Q: What are the target and the starting design?

A: The target is a tRNA(Ile)-lysidine/2-thiocytidine synthase N-terminal domain-containing protein from unclassified Elusimicrobiota, possibly just one domain of it.

Target: MFLFVIKNHLQTFLLKRVSKAIGQYKLLTDGDKILLGVSGGKDSMTLLRLLMLKKNSLPVKFDLVAAHVDFGMNDGLSQRLEEHFREIGVQYHIERAALPGVPGEKKINCFWCAWNRRKTLFTLAKKYGCSKVALAHHLDDVVETYLMNLFFHGKVSAMPAKLKMFNGEFDLIRPMVLIEEKSIREYVKKMNIPHSTCVCPFFENSKRKYAEDLIKKLEKECPQVRINLFRSMKRIENDFLI

Starting minibinder, 74 residues: DEDDTPQEKILKANKELAKIIKAGEEDKAFKHFKDNLPLIAPQMGIGSGDDLKEELDDEVLKPFLKDFGELLVN

This is the structural model for those sequences.
């Protein structure tokens, strides 16, 4: 309730970008039940706030459940998130589980951790009959994946805003794909949005990091590089391609 | 089918894998999973399936199949 009385230009801009993504990619249908994956990082906490604000203003009616997966690796995060969920009045689920061991592996890695977080979220979505699972990927994630696939795998591929999952039981949606990360950083600072800055200490994908660093270098020469990369995926001149 | 969209290819690969798992054909399921990692891995948010195939051996990949298969058939 308190969150809905604070208004500013940045929040209005972000809400418009979320609304544009919802309409353009058909992310929501009236009566949807959305499971929102909340890691506690800035991106997921921003998406939670934006969807809570949109719940009261969109013509489409939907239910929202905030889900956090706790593998026992972050001190007190689950408790802080639970307190926050209660404060803002969102329906929530904290899933406390052990991270399964990988045969022949002595250490947990980012692939296995990410896989099991996603598996747990999808299991919850199926259990509760959710029609949508929302994740907090943003425009930078989309263009970084695009470059990674282009450079290292020779394919034009990124992240879809909407993906029909498994046998069509639910859709995975990314309502923030039209929002740049810099806007999220500014927003969490300006609004004092609680978030964890601690991320998984496991192996980082070096190809993804290379793409991120290259975009940062290119941005110095072309401030619009992220937007241009994003637009290029929809501006295909077929007669000028092999 | 060569005219299938990426979304259609994903759904077909998932349906075929589910059939193989339900038939109890474990070696076929694992081969199908590996051959279709580029379609499967993005569903689970772990980047390109090409990376998984290069970086992880069969022993490590089998638990990924088990988890994905449970999501498909349950």
């Amino acid at each position: 309730m308190f969150l809905f009385v604070i208004k500013n230009h940045l929040q209005t801009f972000l809400l418009k970008r979320v609304s544009k993504a919802i309409g353009q990619y058909k992310l929501l249908t009236d009566g949807d039940k959305i499971l929102l994956g909340v890691s506690g990082g800035k991106d997921s906490m921003t998406l939670l706030r934006l969807l809570m604000l949109k719940k009261n203003s969109l013509p489409v009616k939907f239910d929202l459940v905030a889900a956090h997966v706790d593998f026992g690796m972050n001190d007190g995060l689950s408790q802080r998130l639970e307190e926050h969920f209660r404060e803002i009045g969102v329906q929530y689920h904290i899933e406390r589980a052990a991270l399964p061991g990988v045969p022949g592996e002595k250490k947990i890695n980012c692939f296995w951790c990410a896989w099991n977080r996603r598996k747990t979220l999808f299991t919850l979505a199926k259990k509760y009959g959710c029609s949508k699972v929302a994740l907090a990927h943003h425009l930078d994630d989309v263009v970084e994946t695009y470059l990674m696939n282009l450079f290292f795998h020779g394919k034009v591929s990124a992240m879809p805003a909407k993906l029909k999952m498994f046998n069509g039981e639910f859709d995975l949606i990314r309502p923030m794909v039209l929002i740049e990360e810099k806007s999220i950083r500014e927003y969490v600072k300006k609004m004092n949005i609680p978030h964890s800055t601690c991320v998984c200490p496991f192996f980082e994908n070096s190809k993804r990091k290379y793409a991120e660093d290259l975009i940062k270098k290119l941005e110095k020469e072309c401030p619009q590089v992220r937007i241009n990369l994003f637009r290029s995926m929809k501006r295909i001149e077929n007669d000028f391609l092999i | 089918d060569e005219d299938d969209t990426p979304q259609e290819k994903i759904l077909k690969a998932n349906k075929e894998l589910a059939k193989i798992i339900k038939a109890g054909e474990e070696d076929k399921a694992f081969k199908h999973f590996k051959d279709n990692l580029p379609l499967i891995a993005p569903q689970m948010g772990i980047g390109s399936g090409d990376d998984l195939k290069e970086e992880l051996d069969d022993e490590v990949l089998k638990p990924f199949l088990k988890d994905f298969g449970e999501l498909l058939v349950n």

All structures here, and all verdicts on whether binding rises, falls or holds, come from computation rather than measurement.

Q: How does the binder sit?

A: Residues numbered above 100 are the target's, and the rest are the binder's. Binder helix 1 lies along Lys164 and Phe166, helix 2 reaches Trp115 and Arg118, and helix 3 forms salt bridges with Lys155 and Lys207. Helix 4 covers Trp112, Trp115, Phe122 and Phe166. Each mutant is compared with the working design, the best so far.

Q: What does Leu71Arg + Leu72Tyr do? In helix 4, Leu71 rests against Lys119, Phe122 and Phe166, and Leu72 against Phe166.

A: Predicted affinity decreases sharply, and the mutant cannot be placed reliably on the target. Arginine may suit an aromatic patch flanked by lysines poorly, but the two effects cannot be separated.

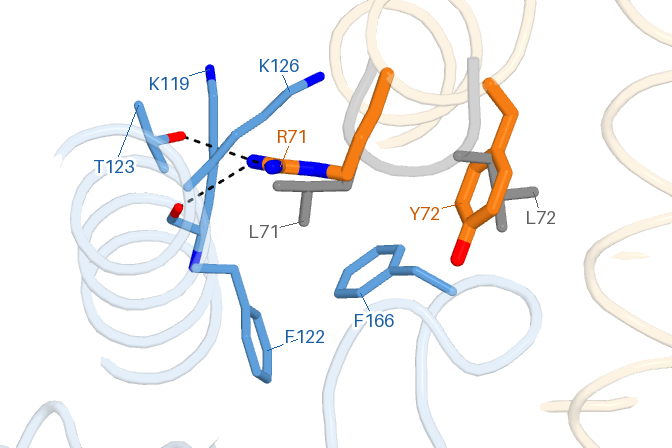
Leu71Arg + Leu72Tyr near Lys119, Phe122 and Phe166, with old side chains gray, new ones orange and target residues blue. In every panel, a dashed line is a polar contact in that particular model; the discussion ignores those that don't recur across predictions.

Q: And Glu55Leu, where the helix 3 glutamate lies against Phe111?

A: Predicted affinity is essentially unchanged. Leucine touches the same ring, so this contact apparently needs no charge. The starting design stays.

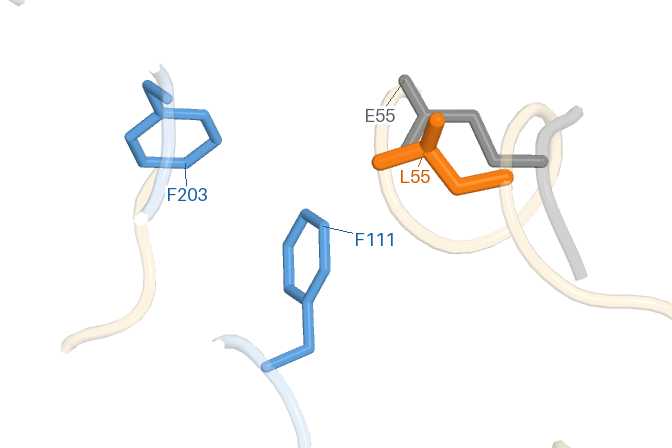
Glu55Leu with Phe111 and Phe203.

Q: What about Gln7Glu + Met44Tyr? Gln7, in helix 1, hydrogen-bonds to the Lys164 backbone. Met44, in helix 2, contacts Trp115, Arg118, Lys119 and Phe122.

A: This mutant is expected to be a much weaker binder. Glu7 loses the hydrogen bond. Tyr44 reaches Phe166, while Phe33 and Phe68 come off Trp115, perhaps crowded by the new ring. Either substitution could be responsible.

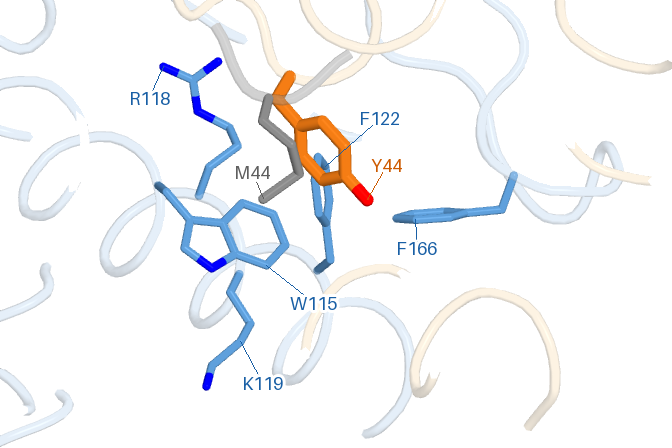
Met44Tyr with Trp115, Arg118, Lys119, Phe122 and Phe166.

Q: Lys15 in helix 1 only grazes Asn167. How does Lys15Tyr fare?

A: It is predicted to bind about as tightly. The tyrosine finds no lasting partner, probably because it lies outside the interface, and is not kept.

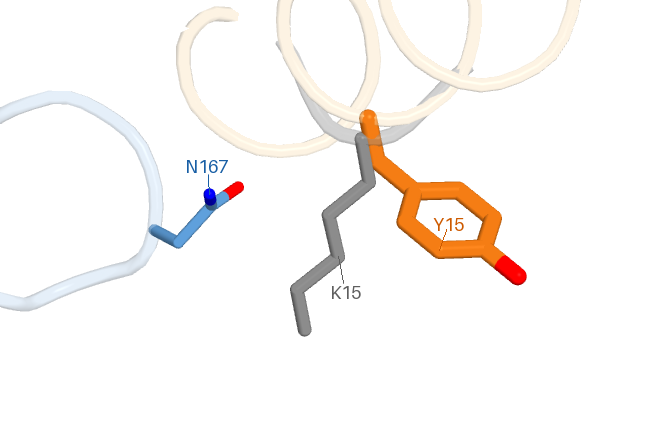
Lys15Tyr with Asn167.

Q: What happens with Leu71Thr, at the leucine touching Lys119, Phe122 and Phe166?

A: The mutant is predicted to bind far more weakly, with no trustworthy bound arrangement. Position 71 alone can therefore account for a large loss. Short, polar threonine and charged arginine probably both lack leucine's nonpolar fit against these rings.

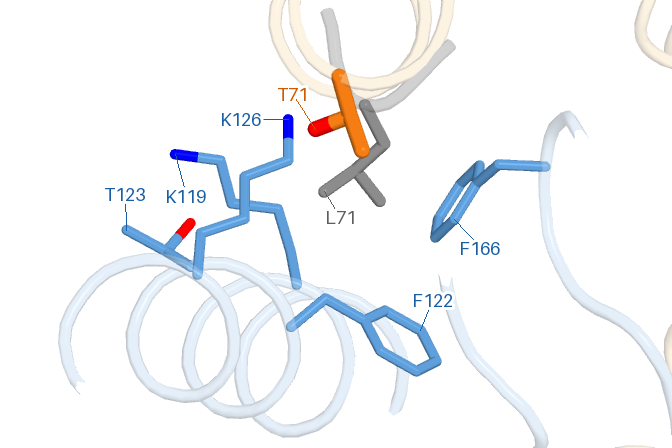
Leu71Thr with Lys119, Phe122, Thr123, Lys126 and Phe166.

Q: And Asn14Ile? This helix 1 asparagine touches Phe166 and hydrogen-bonds to its backbone.

A: Predicted affinity decreases. Isoleucine still touches Phe166, but its side chain cannot hydrogen-bond, which likely explains the loss.

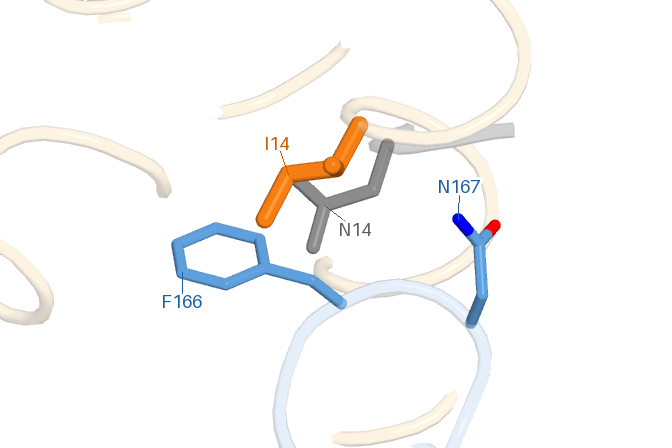
Asn14Ile with Phe166 and Asn167.

Q: What of Ile10Met + Asp50Glu? Ile10, in helix 1, hardly reaches Leu163. Asp50, in helix 3, touches His153 and pairs with Lys155.

A: The pair is expected to make a stronger binder and becomes the working design. Met10 settles against Leu163, while Glu50 keeps the aspartate's contacts. Methionine's longer reach is a plausible cause, though neither substitution appears alone.

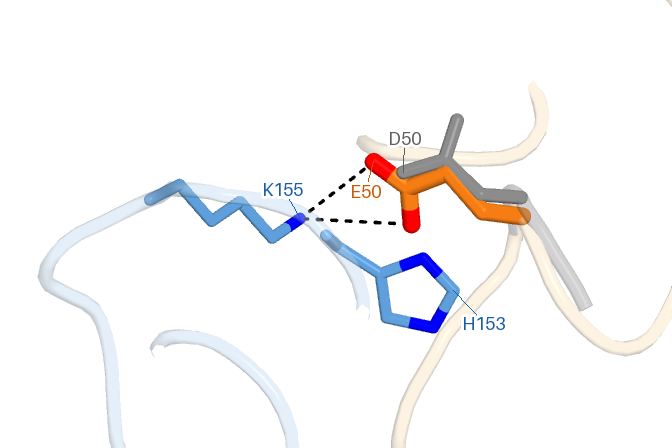
Asp50Glu with His153 and Lys155.

Q: Glu50 now holds that salt bridge to Lys155. What does Glu50Gln do?

A: Predicted affinity holds about level, although glutamine makes no stable target contact. The salt bridge seems to contribute little. Glu50 stays.

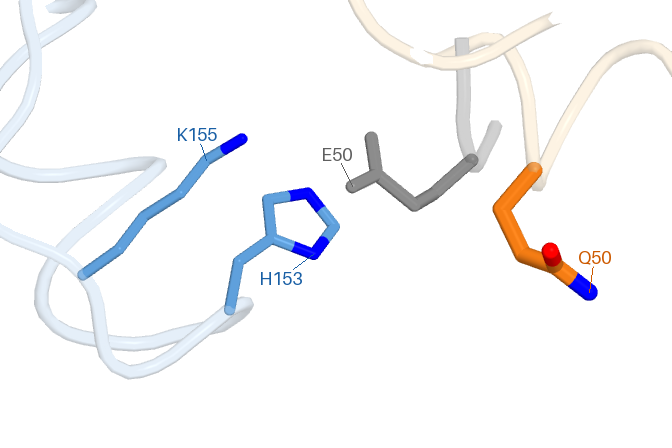
Glu50Gln with His153 and Lys155.

Q: How about Pro63Ala, where the helix 4 proline sits against Trp112?

A: This mutant is predicted to bind more tightly and is carried forward. Alanine keeps the Trp112 contact, and elsewhere Gln43 gains a hydrogen bond to the Phe166 backbone. Removing proline may let the helix sit better, since alanine restores a backbone NH.

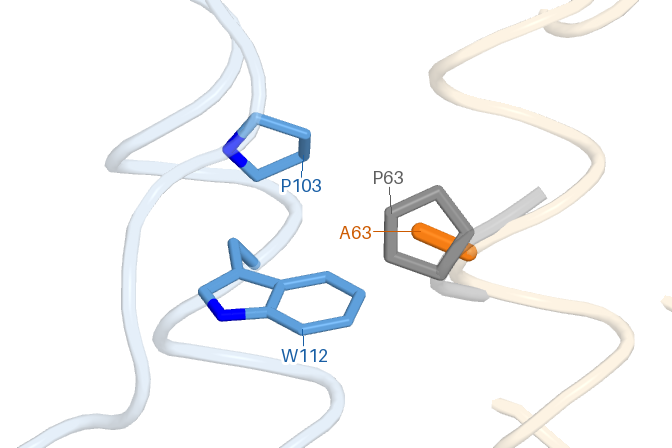
Pro63Ala with Pro103 and Trp112.

Q: Gly45, in the loop after helix 2, just brushes Ala114 and Arg118. What comes of Gly45Asp?

A: Predicted affinity increases, and Asp45 joins the working design. It lies against Arg118 and forms salt bridges with both Arg118 and Arg174. The likely gain is a negative charge beside arginines that glycine could not pair with.

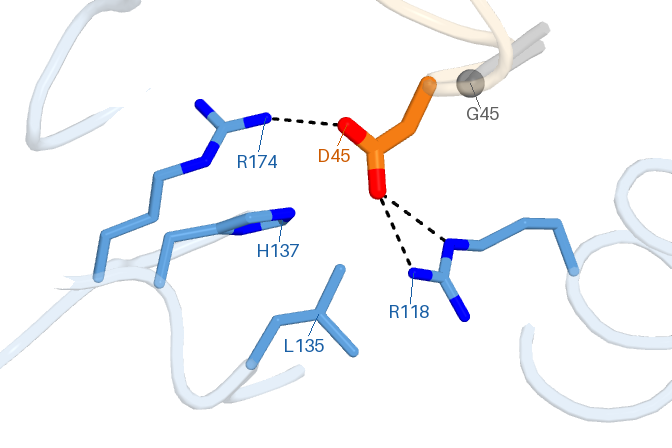
Gly45Asp with Arg118, Leu135, His137 and Arg174.

Q: And Phe64Leu + Leu72His? In helix 4, Phe64 contacts Phe111, Trp112 and Trp115. Leu72 touches Phe166, and its backbone hydrogen-bonds to Asn167.

A: The result is expected to be a far weaker binder. Leu64 loses Trp112, and His72 keeps Phe166 but loses the Asn167 bond. Met10 and Asn14 also lose their contacts, suggesting a wider shift that cannot be assigned to either substitution.

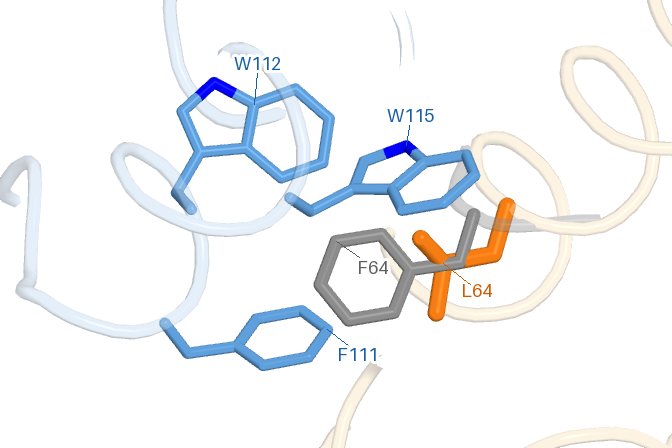
Phe64Leu with Phe111, Trp112 and Trp115.

Q: What does Phe64Ile do among those same rings?

A: Predicted affinity barely moves. Isoleucine gives up Phe111 but holds Trp112 and Trp115, so an aromatic side chain seems optional here. Phe64 remains.

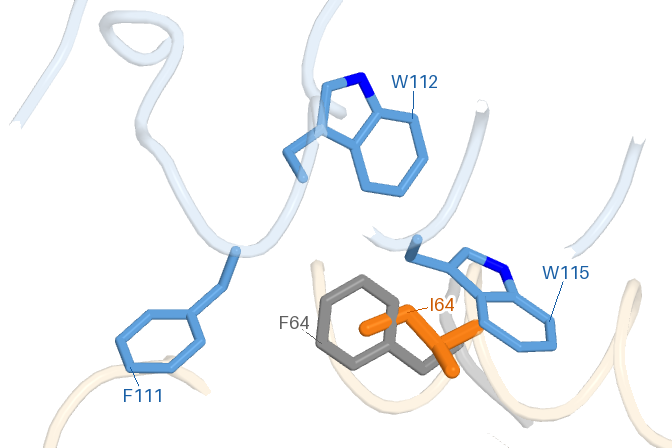
Phe64Ile with Phe111, Trp112 and Trp115.

Q: What about Asn14Gln + Glu55Tyr, changing the asparagine bonded to the Phe166 backbone and the glutamate against Phe111?

A: Predicted affinity decreases steeply. Gln14 loses the hydrogen bond, perhaps being too long for it. Tyr55 leaves Phe111 and only skims Asn205, Ser206 and Lys207. Both may contribute.

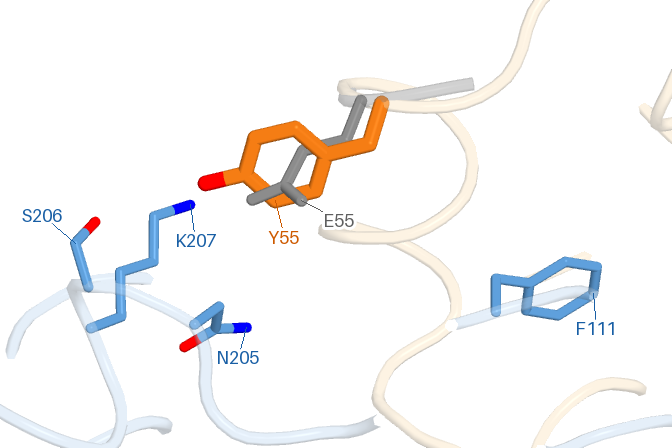
Glu55Tyr with Phe111, Asn205, Ser206 and Lys207.

Q: And Leu72Thr, at the leucine contacting Phe166 and Asn167?

A: It is expected to be a comparable binder and is not adopted. Threonine scarcely meets either residue, while Asn14 and Gln43 move against Phe166 and may compensate. Position 72 looks more tolerant of threonine than position 71.

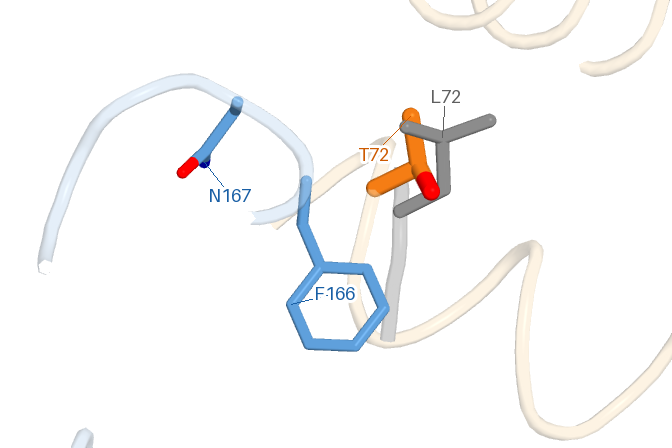
Leu72Thr with Phe166 and Asn167.

Q: Leu56, in the loop after helix 3, leans on Phe111. How does Leu56Met fare?

A: There is no real change in predicted affinity. Methionine presumably supplies similar nonpolar contact with Phe111, and Leu56 stays.

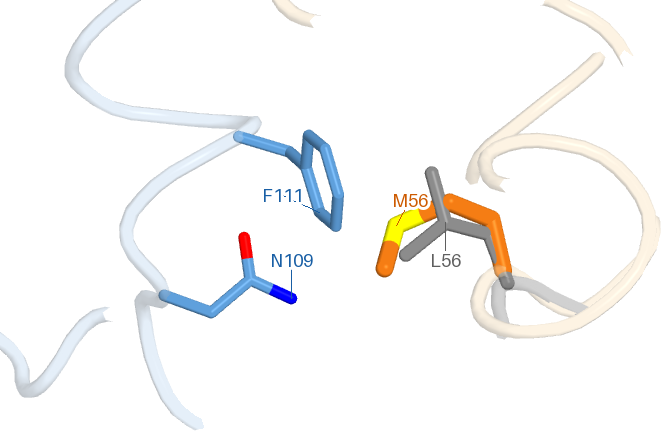
Leu56Met with Asn109 and Phe111.

Q: What about Leu56Met + Ala63Val, at the residues touching Phe111 and Trp112 respectively?

A: This mutant is predicted to bind much like the working design, which stands. Met56 keeps Phe111, and Val63 touches Pro103 as well as Trp112, but Phe64 loses Phe111. Valine, like alanine, has a backbone NH, which fits the idea that proline was the limitation.

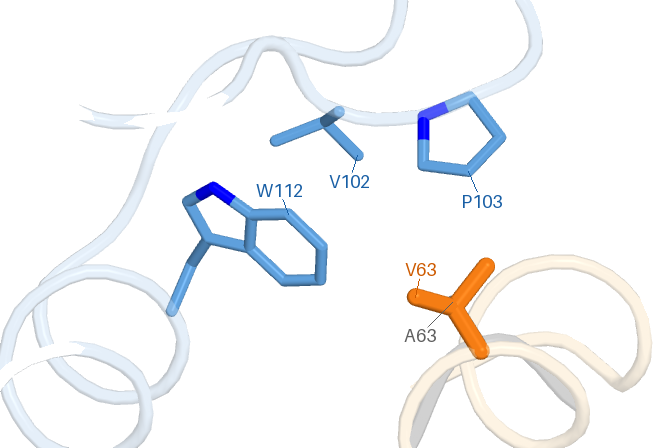
Ala63Val with Val102, Pro103 and Trp112.

Q: And Gln7Asp + Asn14Val? Gln7 now touches Leu163 and hydrogen-bonds to the backbones of Lys162 and Lys164, while Asn14 bonds to that of Phe166.

A: The mutant is predicted to bind more weakly and is set aside. Neither new residue keeps a steady hold on the target. Losing the amides that bond to its backbone is the likely cause, though their shares are unknown.

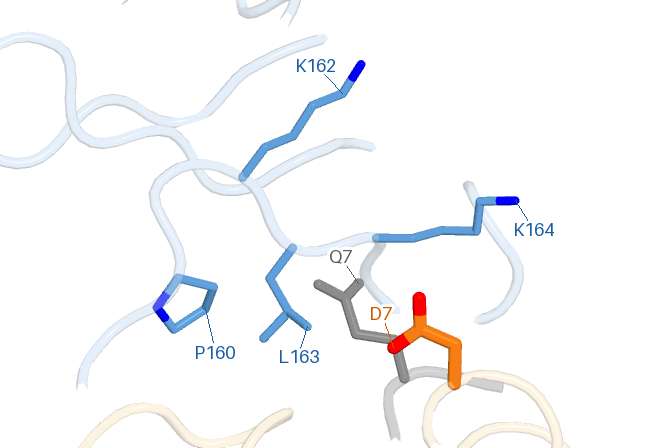
Gln7Asp with Pro160, Lys162, Leu163 and Lys164.

Q: Which design is best overall?

A: The one carrying Ile10Met + Gly45Asp + Asp50Glu + Pro63Ala. It is expected to be a much stronger binder than the start, and its interface is modelled with confidence.

Final design: DEDDTPQEKMLKANKELAKIIKAGEEDKAFKHFKDNLPLIAPQMDIGSGEDLKEELDDEVLKAFLKDFGELLVN

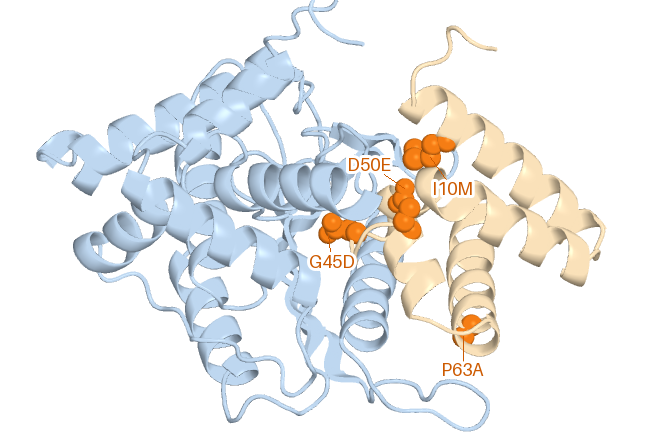
The final complex, with the target pale blue, the binder pale orange and side chains that differ from the start as orange spheres.

Q: What does this target want from a binder?

A: The predictions favor nonpolar cover for its aromatic surface, above all leucine at 71 against Phe122 and Phe166, with phenylalanine or isoleucine at 64 against Trp112 and Trp115. They favor aspartate at 45 for Arg118 and Arg174, and a small residue such as alanine at 63 rather than proline.

On helix 1, they favor asparagine at 14 for the Phe166 backbone. Glutamine at 7 and methionine at 10 also look useful, though that evidence comes only from paired substitutions. Positions 15, 50, 56 and 72 each accept at least one alternative with little predicted change, as does 55 with leucine.

The predictions argue against threonine at 71 and against replacing Asn14. Arginine at 71, acids at 7, tyrosine at 44, 55 or 72, leucine at 64 and histidine at 72 are also suspect, but each appears only alongside another substitution.